Q: The target is an RNase H type-1 domain-containing protein, with this sequence: MPKQLFIFSDGGARGNPGPAAIGFLILSKNGKVLKTKSRYLGSRTNNQAEYEALIMALESAAELHAEEVTCHLDSQLVAKQVTGEYRVKNSELRQLWRKVQELRKTIKKTSFISVPRTNLHIQKADALVNEALDQELI

The starting design is a 73-residue minibinder: QKLSLSQRIKRFLLIFLKLVRQFINAITGNGDDDDDDYIELYAHMSPAERIRDATRSFYRDVSYYFRKFFRAQ

This is the structural model for those sequences.
């Protein structure tokens, strides 16, 4: 059976641009949480943070030797840009988009699904973002 | 770095005005998102969805900066 992992990622800024952070979870096919991560980014836009969350999650999945990865994210824009449904016009987002495409080449199969904010794993990724941002307040 | 109360008030007010402008731009469709490519996405959102999303973001951002300047001290 191919090694199949499930990513739930979230990125966000406070103000756009503003202080930003990422959070993600990687789950096994059986629903076991294999990894969680959060990171403060400094100043970013919301879309930049969403891309950086996805990039870091894909890097972690590749390190875990994933053959198939299903990525779940809250951003319809990023999901549609990565799948080629929407154009990437902004030059900074295009650079991040290229990093995603390069990481996809290192994994046999990648899929990208936008999910509502009521998804429990996305809520956990959102909580990781909030934790990273709140740590910068202390 | 400790700021005086007047410095904290001034910095918060400047950011608050920025957040108000971002909120107005989001609900009017002016797109103060010059590094974002989601004009096409907004064309498929209802006005209610846009307002709800903008309101959530505004509250979240104001709450963060209020805590930064007044509660976490």
């Amino acid at each position: 059976m191919p090694k199949q992992l499930f990513i739930f990622s979230d990125g966000g800024a406070r103000g756009n641009p503003g202080p930003a952070a990422i959070g993600f979870l990687i789950l096994s096919k059986n629903g076991k949480v294999l990894k969680t991560k959060s990171r403060y980014l400094g100043s970013r836009t919301n879309n930049q943070a969403e891309y950086e969350a996805l990039i870091m999650a894909l890097e972690s999945a590749a390190e875990l030797h994933a053959e198939e990865v299903t990525c779940h994210l809250d951003s319809q824009l990023v999901a549609k840009q990565v799948t080629g449904e929407y154009r990437v016009k902004n030059s900074e987002l295009r650079q991040l988009w290229r990093k995603v495409q390069e990481l996809r080449k290192t994994i046999k199969k990648t899929s990208f699904i936008s999910v509502p904010r009521t998804n429990l794993h996305i809520q956990k990724a959102d909580a990781l973002v909030n934790e990273a941002l709140d740590q910068e307040l202390i | 770095q400790k700021l005086s109360l007047s410095q904290r008030i001034k910095r918060f007010l400047l950011i608050f005005l920025k957040l108000v402008r971002q909120f107005i731009n989001a609900i009017t469709g002016n797109g103060d998102d010059d590094d974002d490519d989601y004009i096409e996405l907004y064309a498929h959102m209802s006005p209610a969805e846009r307002i709800r999303d903008a309101t959530r973001s505004f509250y979240r951002d104001v709450s963060y900066y209020f805590r930064k300047f007044f509660r976490a001290q």

How does it sit on the target?

A: Every structure and binding effect described here is a computed prediction, not a measurement. Binder helix 1 reaches target N16 through Q22. An acidic loop and helix 2 lie against target L77, Y86 and K89. On helix 3, R60, D61, Y64 and Y65 gather around target R14, while R67 and K68 meet target D134 and L137. Each mutant is compared with the template, meaning the best design so far.

Q: Binder D35, in the loop, grazes target N90, and A72, in the tail, grazes target L137. Is D35L with A72Q expected to increase affinity?

A: No; no real change is expected. L35 only brushes target N16 and N47, and Q72 finds no lasting partner. Both probably touch too little to matter.

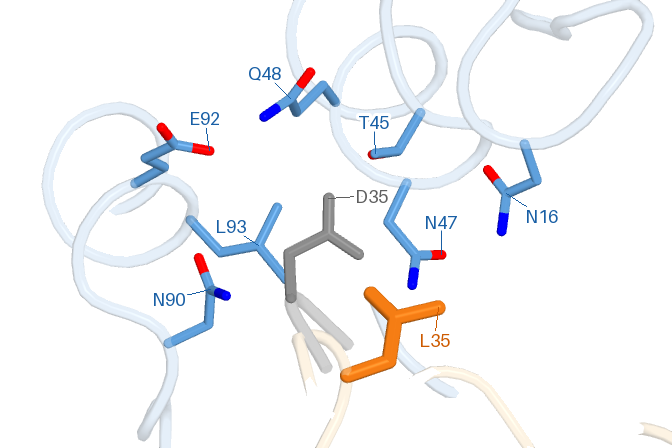
D35L near target N16, N47 and N90, with the old side chain gray, the new one orange and target residues blue. Each close-up shows one of several predicted models, with close polar atoms joined by dashes; only those that persist from model to model count as bonds in the text.

Q: Binder loop residue D37 rests against target L77 and K89, and hydrogen-bonds to Q81 and the K89 and N90 backbone. What happens to binding in D37A?

A: It likely stays put. Alanine loses those bonds and just skims target N47 and L77, while binder Y38 leaves L77. Exposed hydrogen bonds may be worth little here, since water can replace them.

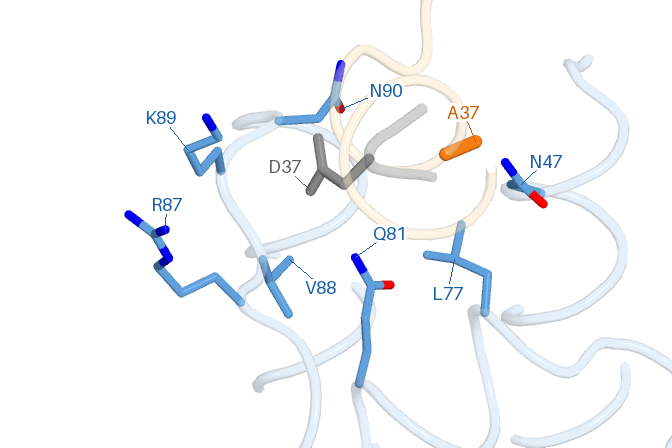
D37A beside target L77, Q81, K89 and N90.

Q: Tell me whether D37F, replacing that same hydrogen-bonding aspartate with a ring, gains or loses affinity.

A: Neither; predicted affinity is about unchanged. F37 scarcely reaches target N47, and binder Y38 again leaves target L77. The ring apparently finds no pocket to fill.

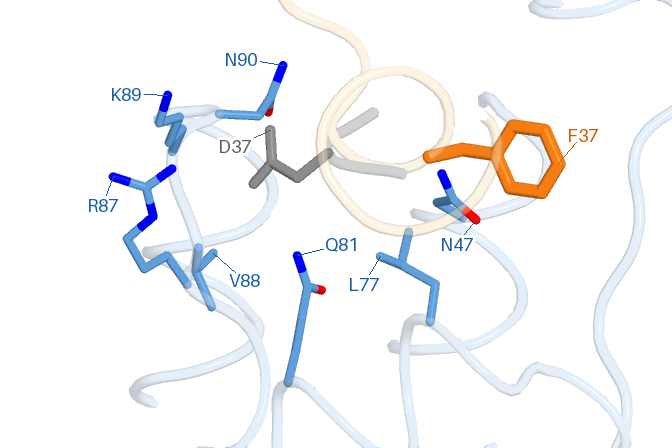
D37F beside target N47, L77 and K89.

Q: Binder E40, on helix 2, leans on target Y86. Where does E40D stand relative to the template?

A: Ahead in predicted binding, so it becomes the template. D40 still meets Y86. Farther away, binder Y64 and K68 release target L137, and K68 gains hydrogen bonds to the backbone of target L133, D134 and E136. The shorter acid may help by letting the whole binder settle differently.

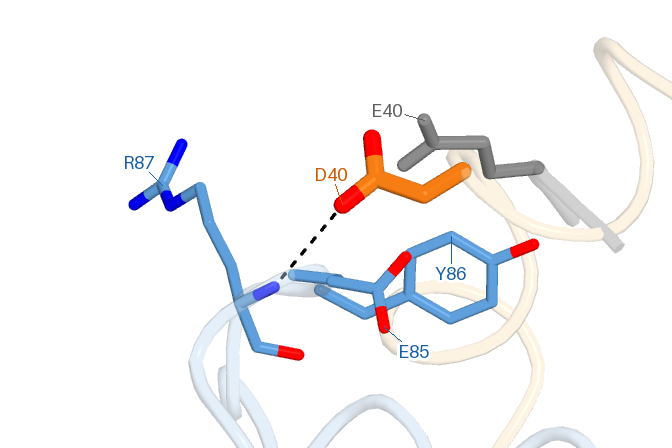
E40D with target E85, Y86 and R87.

Q: Binder D61, on helix 3, touches target R14 and hydrogen-bonds to the G15 backbone. Is D61S expected to increase affinity?

A: No; a decrease is expected. Serine keeps both contacts, but the binder shifts, and its D37 trades target Q81 and V88 for T45 and N47. A negative charge beside R14 may help steady this template's pose.

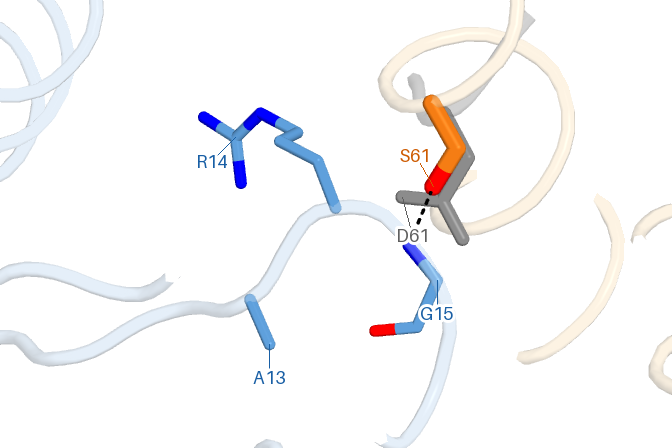
D61S with target A13, R14 and G15.

Q: Binder L41, on helix 2, lies against target Q76 and Y86. What happens to binding in L41E?

A: It likely holds steady. E41 hydrogen-bonds to target N47 and touches L77, while binder Y38 loses those same partners. Binder D40 gains a salt bridge to target K89, but the gains and losses seem to cancel.

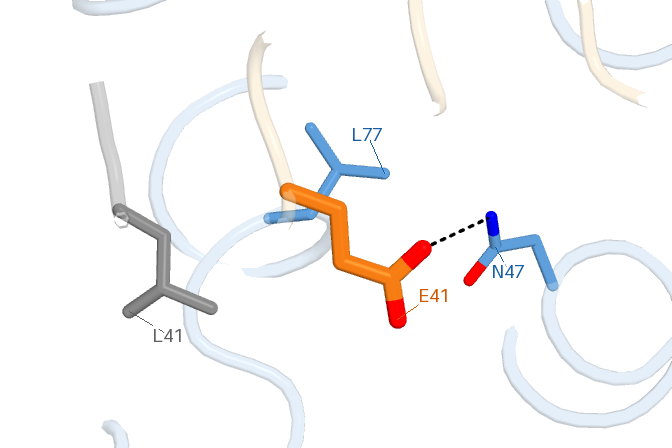
L41E near target N47 and L77, with the old binder overlaid on the new pose.

Q: L41F replaces that leucine too, and R56V removes a helix 3 arginine lying against the like-charged target R117. Does the double mutant gain or lose affinity?

A: It is predicted to lose affinity. F41 meets target L77, V56 hardly reaches R117, and the binder moves, loosening D37 from target V88 and K89. Any relief from repulsion seems outweighed, though neither swap can be blamed alone.

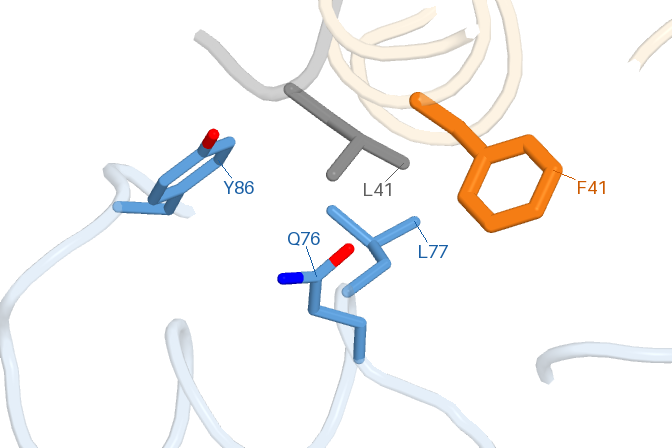
L41F with target Q76, L77 and Y86.

Q: Binder A43, on helix 2, has no regular partner. Where does A43E stand against the template?

A: Level, by prediction. E43 forms a salt bridge with target K89, but the pose adjusts and binder D36 loses K89. One acid may simply be displacing another.

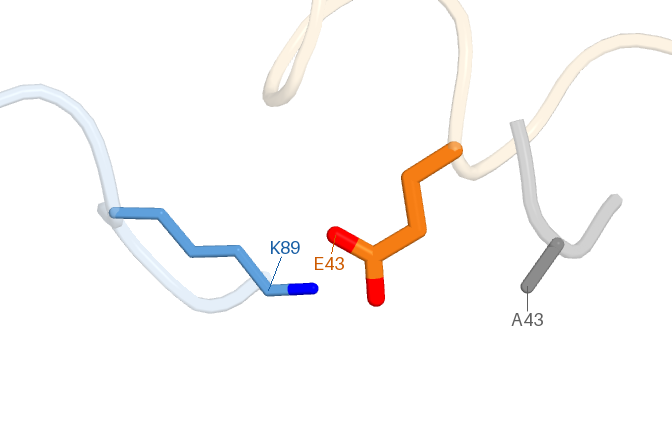
A43E and target K89, with the old binder overlaid on the new pose.

Q: Binder R60, on helix 3, hydrogen-bonds to the target A13 backbone and lies against R14, another positive residue. Is R60F expected to increase affinity?

A: No; a large decrease is expected. The mutant cannot be placed reliably, so its contacts are unknown. Phenylalanine cannot donate that hydrogen bond, which may matter more than the nearby like charge.

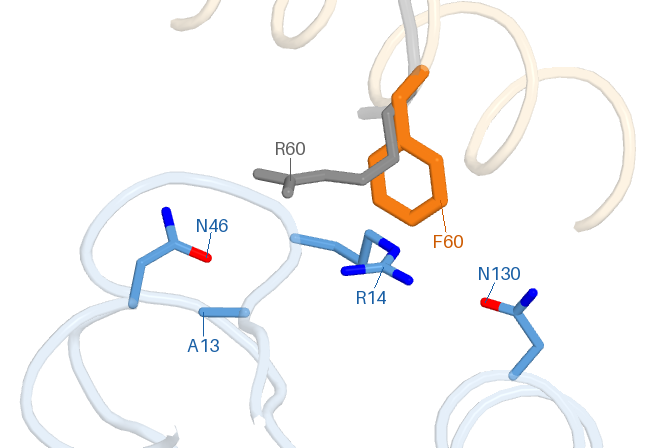
R60F overlaid on the earlier design's pose, near target A13, R14, N46 and N130.

Q: What happens to binding when R60F comes with D34L, at a binder loop residue that hydrogen-bonds to target N47?

A: It likely falls sharply, again with no dependable binding arrangement. R60F alone could account for that, so the effect of D34L is unclear.

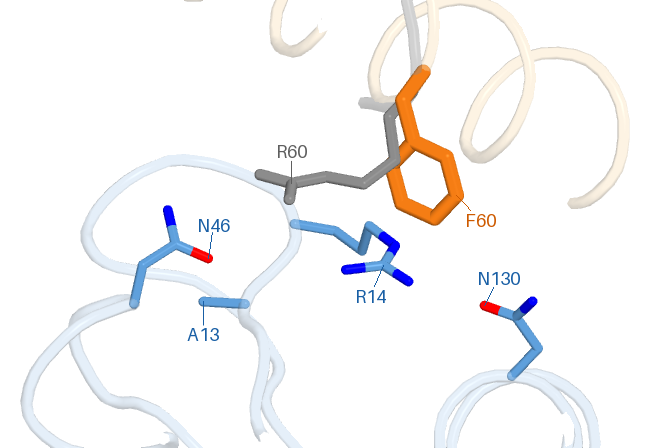
R60F from the double mutant, overlaid on the earlier design's pose near target A13 and R14.

Q: Binder Y64, on helix 3, rests on target R14 and L133. Tell me whether Y64W gains or loses affinity.

A: Neither; modelled affinity is about the same. W64 keeps both partners, adds target P19 and L137, and hydrogen-bonds to the L133 backbone. However, the binder shifts and D37 loses its bonds to target Q81 and K89, perhaps offsetting the gain.

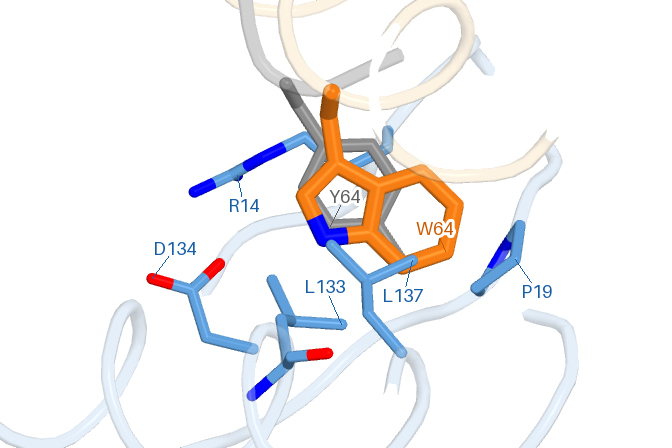
Y64W among target R14, P19, L133 and L137.

Q: Binder Y38, on helix 2, hydrogen-bonds to target N47 and touches L77, while D61 holds target R14 and G15. Where does Y38V with D61T stand?

A: Behind the template in predicted binding. V38 only skims its partners, T61 keeps the aspartate's contacts, and binder Q22 loses its bond to the target N16 backbone. The missing ring, the missing charge or both could be responsible.

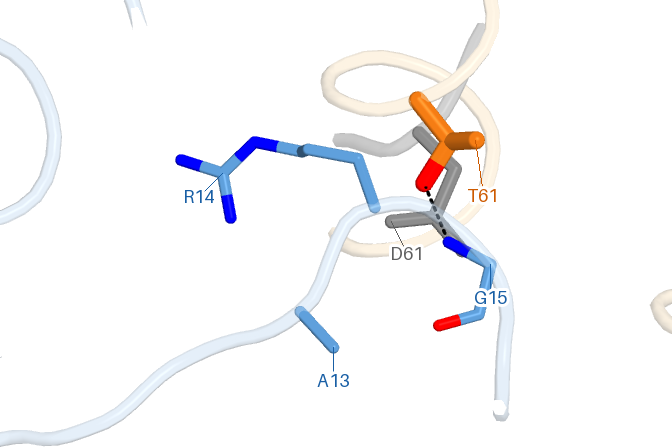
D61T with target A13, R14 and G15.

Q: Binder loop residue D36 touches target K89. K68, on helix 3, bonds to the backbone of target L133, D134 and E136 and lies against D134 and I138. Is D36T with K68R expected to increase affinity?

A: Yes, an increase is expected, and both swaps join E40D in the template. The T36 backbone hydrogen-bonds to target N90. R68 keeps the lysine's contacts except the bond to D134. As the binder resettles, its D37 trades target Q81, V88 and K89 for T45, and its R11 and Q22 gain bonds to the backbone of target I138 and P17, respectively. Closer engagement of helix 1 may explain the gain, but the swaps' contributions cannot be separated.

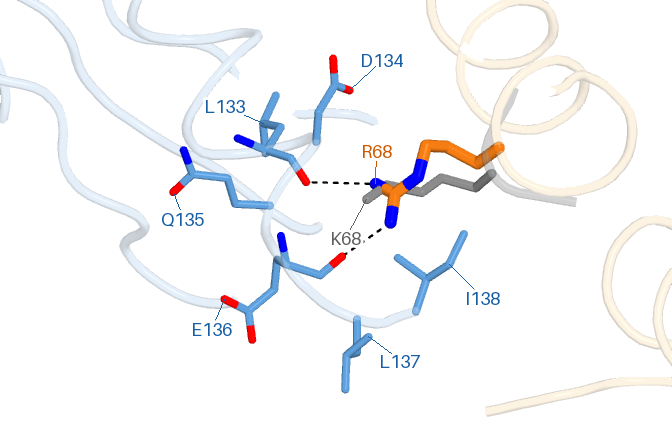
K68R beside target L133, D134, E136 and I138.

Q: Binder D61 still contacts target R14 and G15. What happens to binding with D61S on this template?

A: It likely stays put, so D61 remains. Serine again keeps both contacts. Binder R60 exchanges its bond to target A13 for a salt bridge with D126, and binder Y65 loses its bond to target R14 but reaches P19. Such compensation may explain why a previously costly swap is tolerated here.

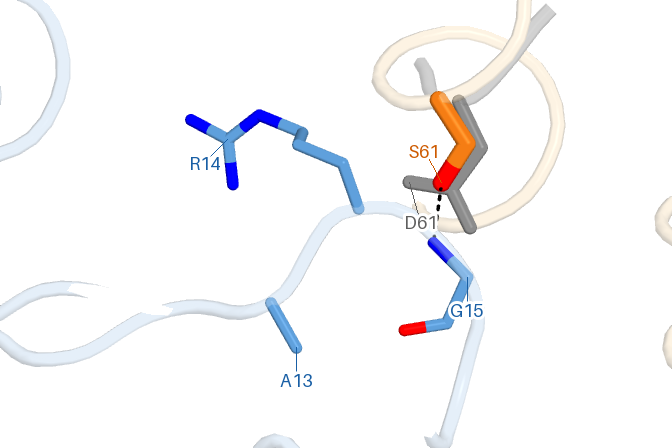
D61S on the updated template, with target A13, R14 and G15.

Q: Binder Y64 now bonds to the target L133 backbone as well as touching R14 and L133. Does Y64W gain or lose affinity here?

A: It loses affinity in the prediction. W64 again adds target P19 and L137, but the pose moves, undoing the recently gained bonds from binder R11, Q22 and D37. On both templates, the larger ring seems to win local contacts at the expense of distant ones.

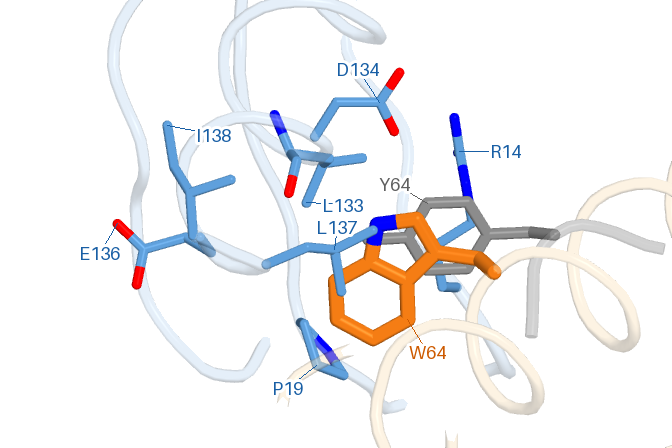
Y64W on the updated template, among target R14, P19, L133 and L137.

Q: Binder loop residue D35 lightly touches target P17, T45 and Q48. Where does D35N stand relative to the template?

A: It is predicted to be level, and is not kept. N35 hydrogen-bonds to the target N16 backbone, and binder T36 gains a bond to target N90. Together with the earlier leucine mutant, this suggests a tolerant position.

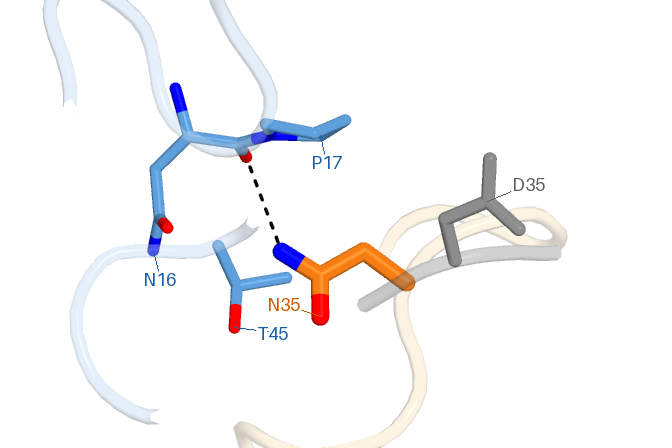
D35N near target N16, P17 and T45.

Q: Binder L19, on helix 1, just brushes target G15. Is L19S expected to increase affinity?

A: No; a large decrease is expected. S19 has no lasting target contact, and binder Q22 loses contacts with target G15, N16 and P17. The leucine's own slight contact hardly explains this. It may support the binder's helical packing and so position Q22.

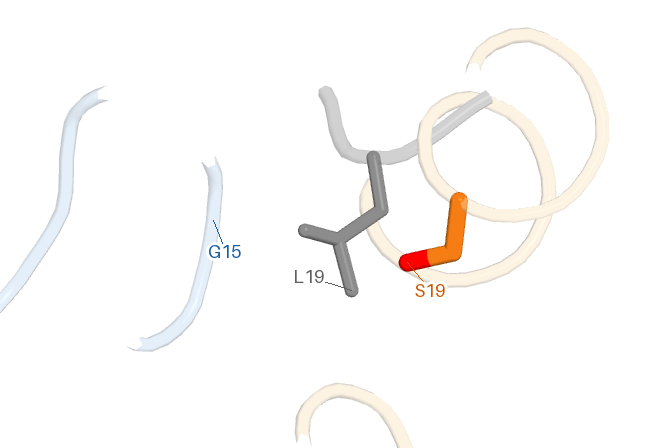
L19S beside target G15.

Q: Back at binder Y64, with its ring against target R14 and L133, what happens to binding in Y64D?

A: It likely drops steeply, and no trustworthy pose emerges. An acid might seem suited to R14, but aspartate lacks the broad surface of tyrosine or tryptophan, which is probably needed to span R14 and L133.

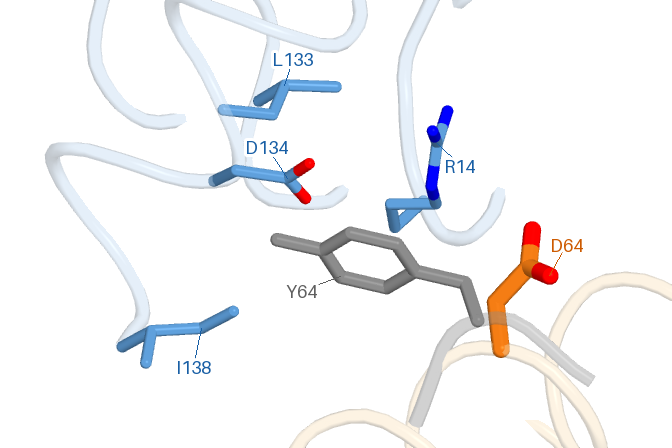
Y64D with target R14, L133, D134 and I138.

Q: Binder R11, on helix 1, hydrogen-bonds to the target I138 backbone. Tell me whether R11E gains or loses affinity.

A: It is predicted to lose a great deal. E11 finds no stable partner, and the binder sits in a different pose. Glutamate cannot donate the arginine's hydrogen bond, and the acidic end of the target chain may repel it.

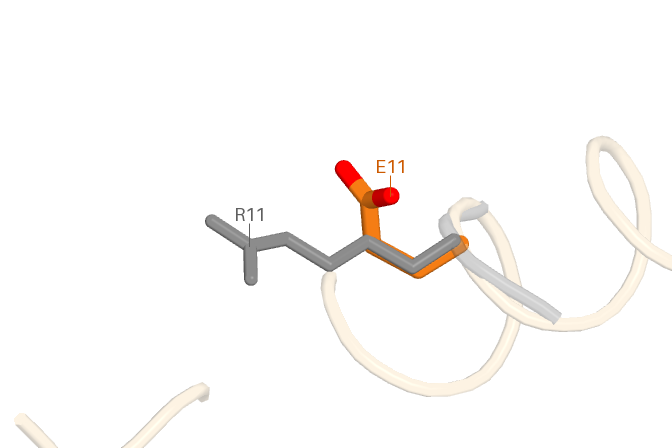
R11E with the old binder overlaid on the new pose and no target residue near enough to draw.

Q: Which design is best overall?

A: The one carrying D36T, E40D and K68R, which is predicted to bind far better than the start, with a confidently modelled interface: QKLSLSQRIKRFLLIFLKLVRQFINAITGNGDDDDTDYIDLYAHMSPAERIRDATRSFYRDVSYYFRRFFRAQ

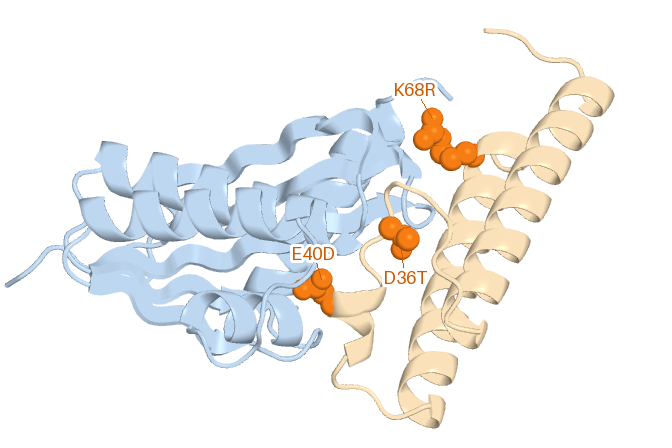
The final complex, with the target pale blue, the binder pale orange and the D36T, E40D and K68R side chains as orange spheres.

Q: What does this target want from a binder?

A: The predictions favor a binder that grips both the target's A13 to P17 stretch and its L133 to I138 end, often by hydrogen bonds to the backbone. On helix 3, they favor arginine at 60 despite the nearby like charge, and tyrosine at 64 to span target R14 and L133. Aspartate is the safest choice at 61, as serine is tolerated on only one template. Binder Y65, R67 and F69 add modelled contacts with target R14, D134 and I138, though no swap tests them. On helix 1, the predictions favor a positive hydrogen-bond donor at 11 and hydrophobic leucine at 19, with Q22 reaching the target backbone.

They also favor the shorter acid at binder position 40, which ends up bonded to target Q81 and the K89 and N90 backbone, and T36 with R68 as a pair. Binder positions 35, 37 and 43 look tolerant on the templates tried.

They disfavor phenylalanine at 60, an acid at 11 or 64, serine at 19, and the pairs L41F with R56V and Y38V with D61T. Tryptophan at 64 is neutral at best, suggesting that an added contact is only worth having if the rest of the interface holds.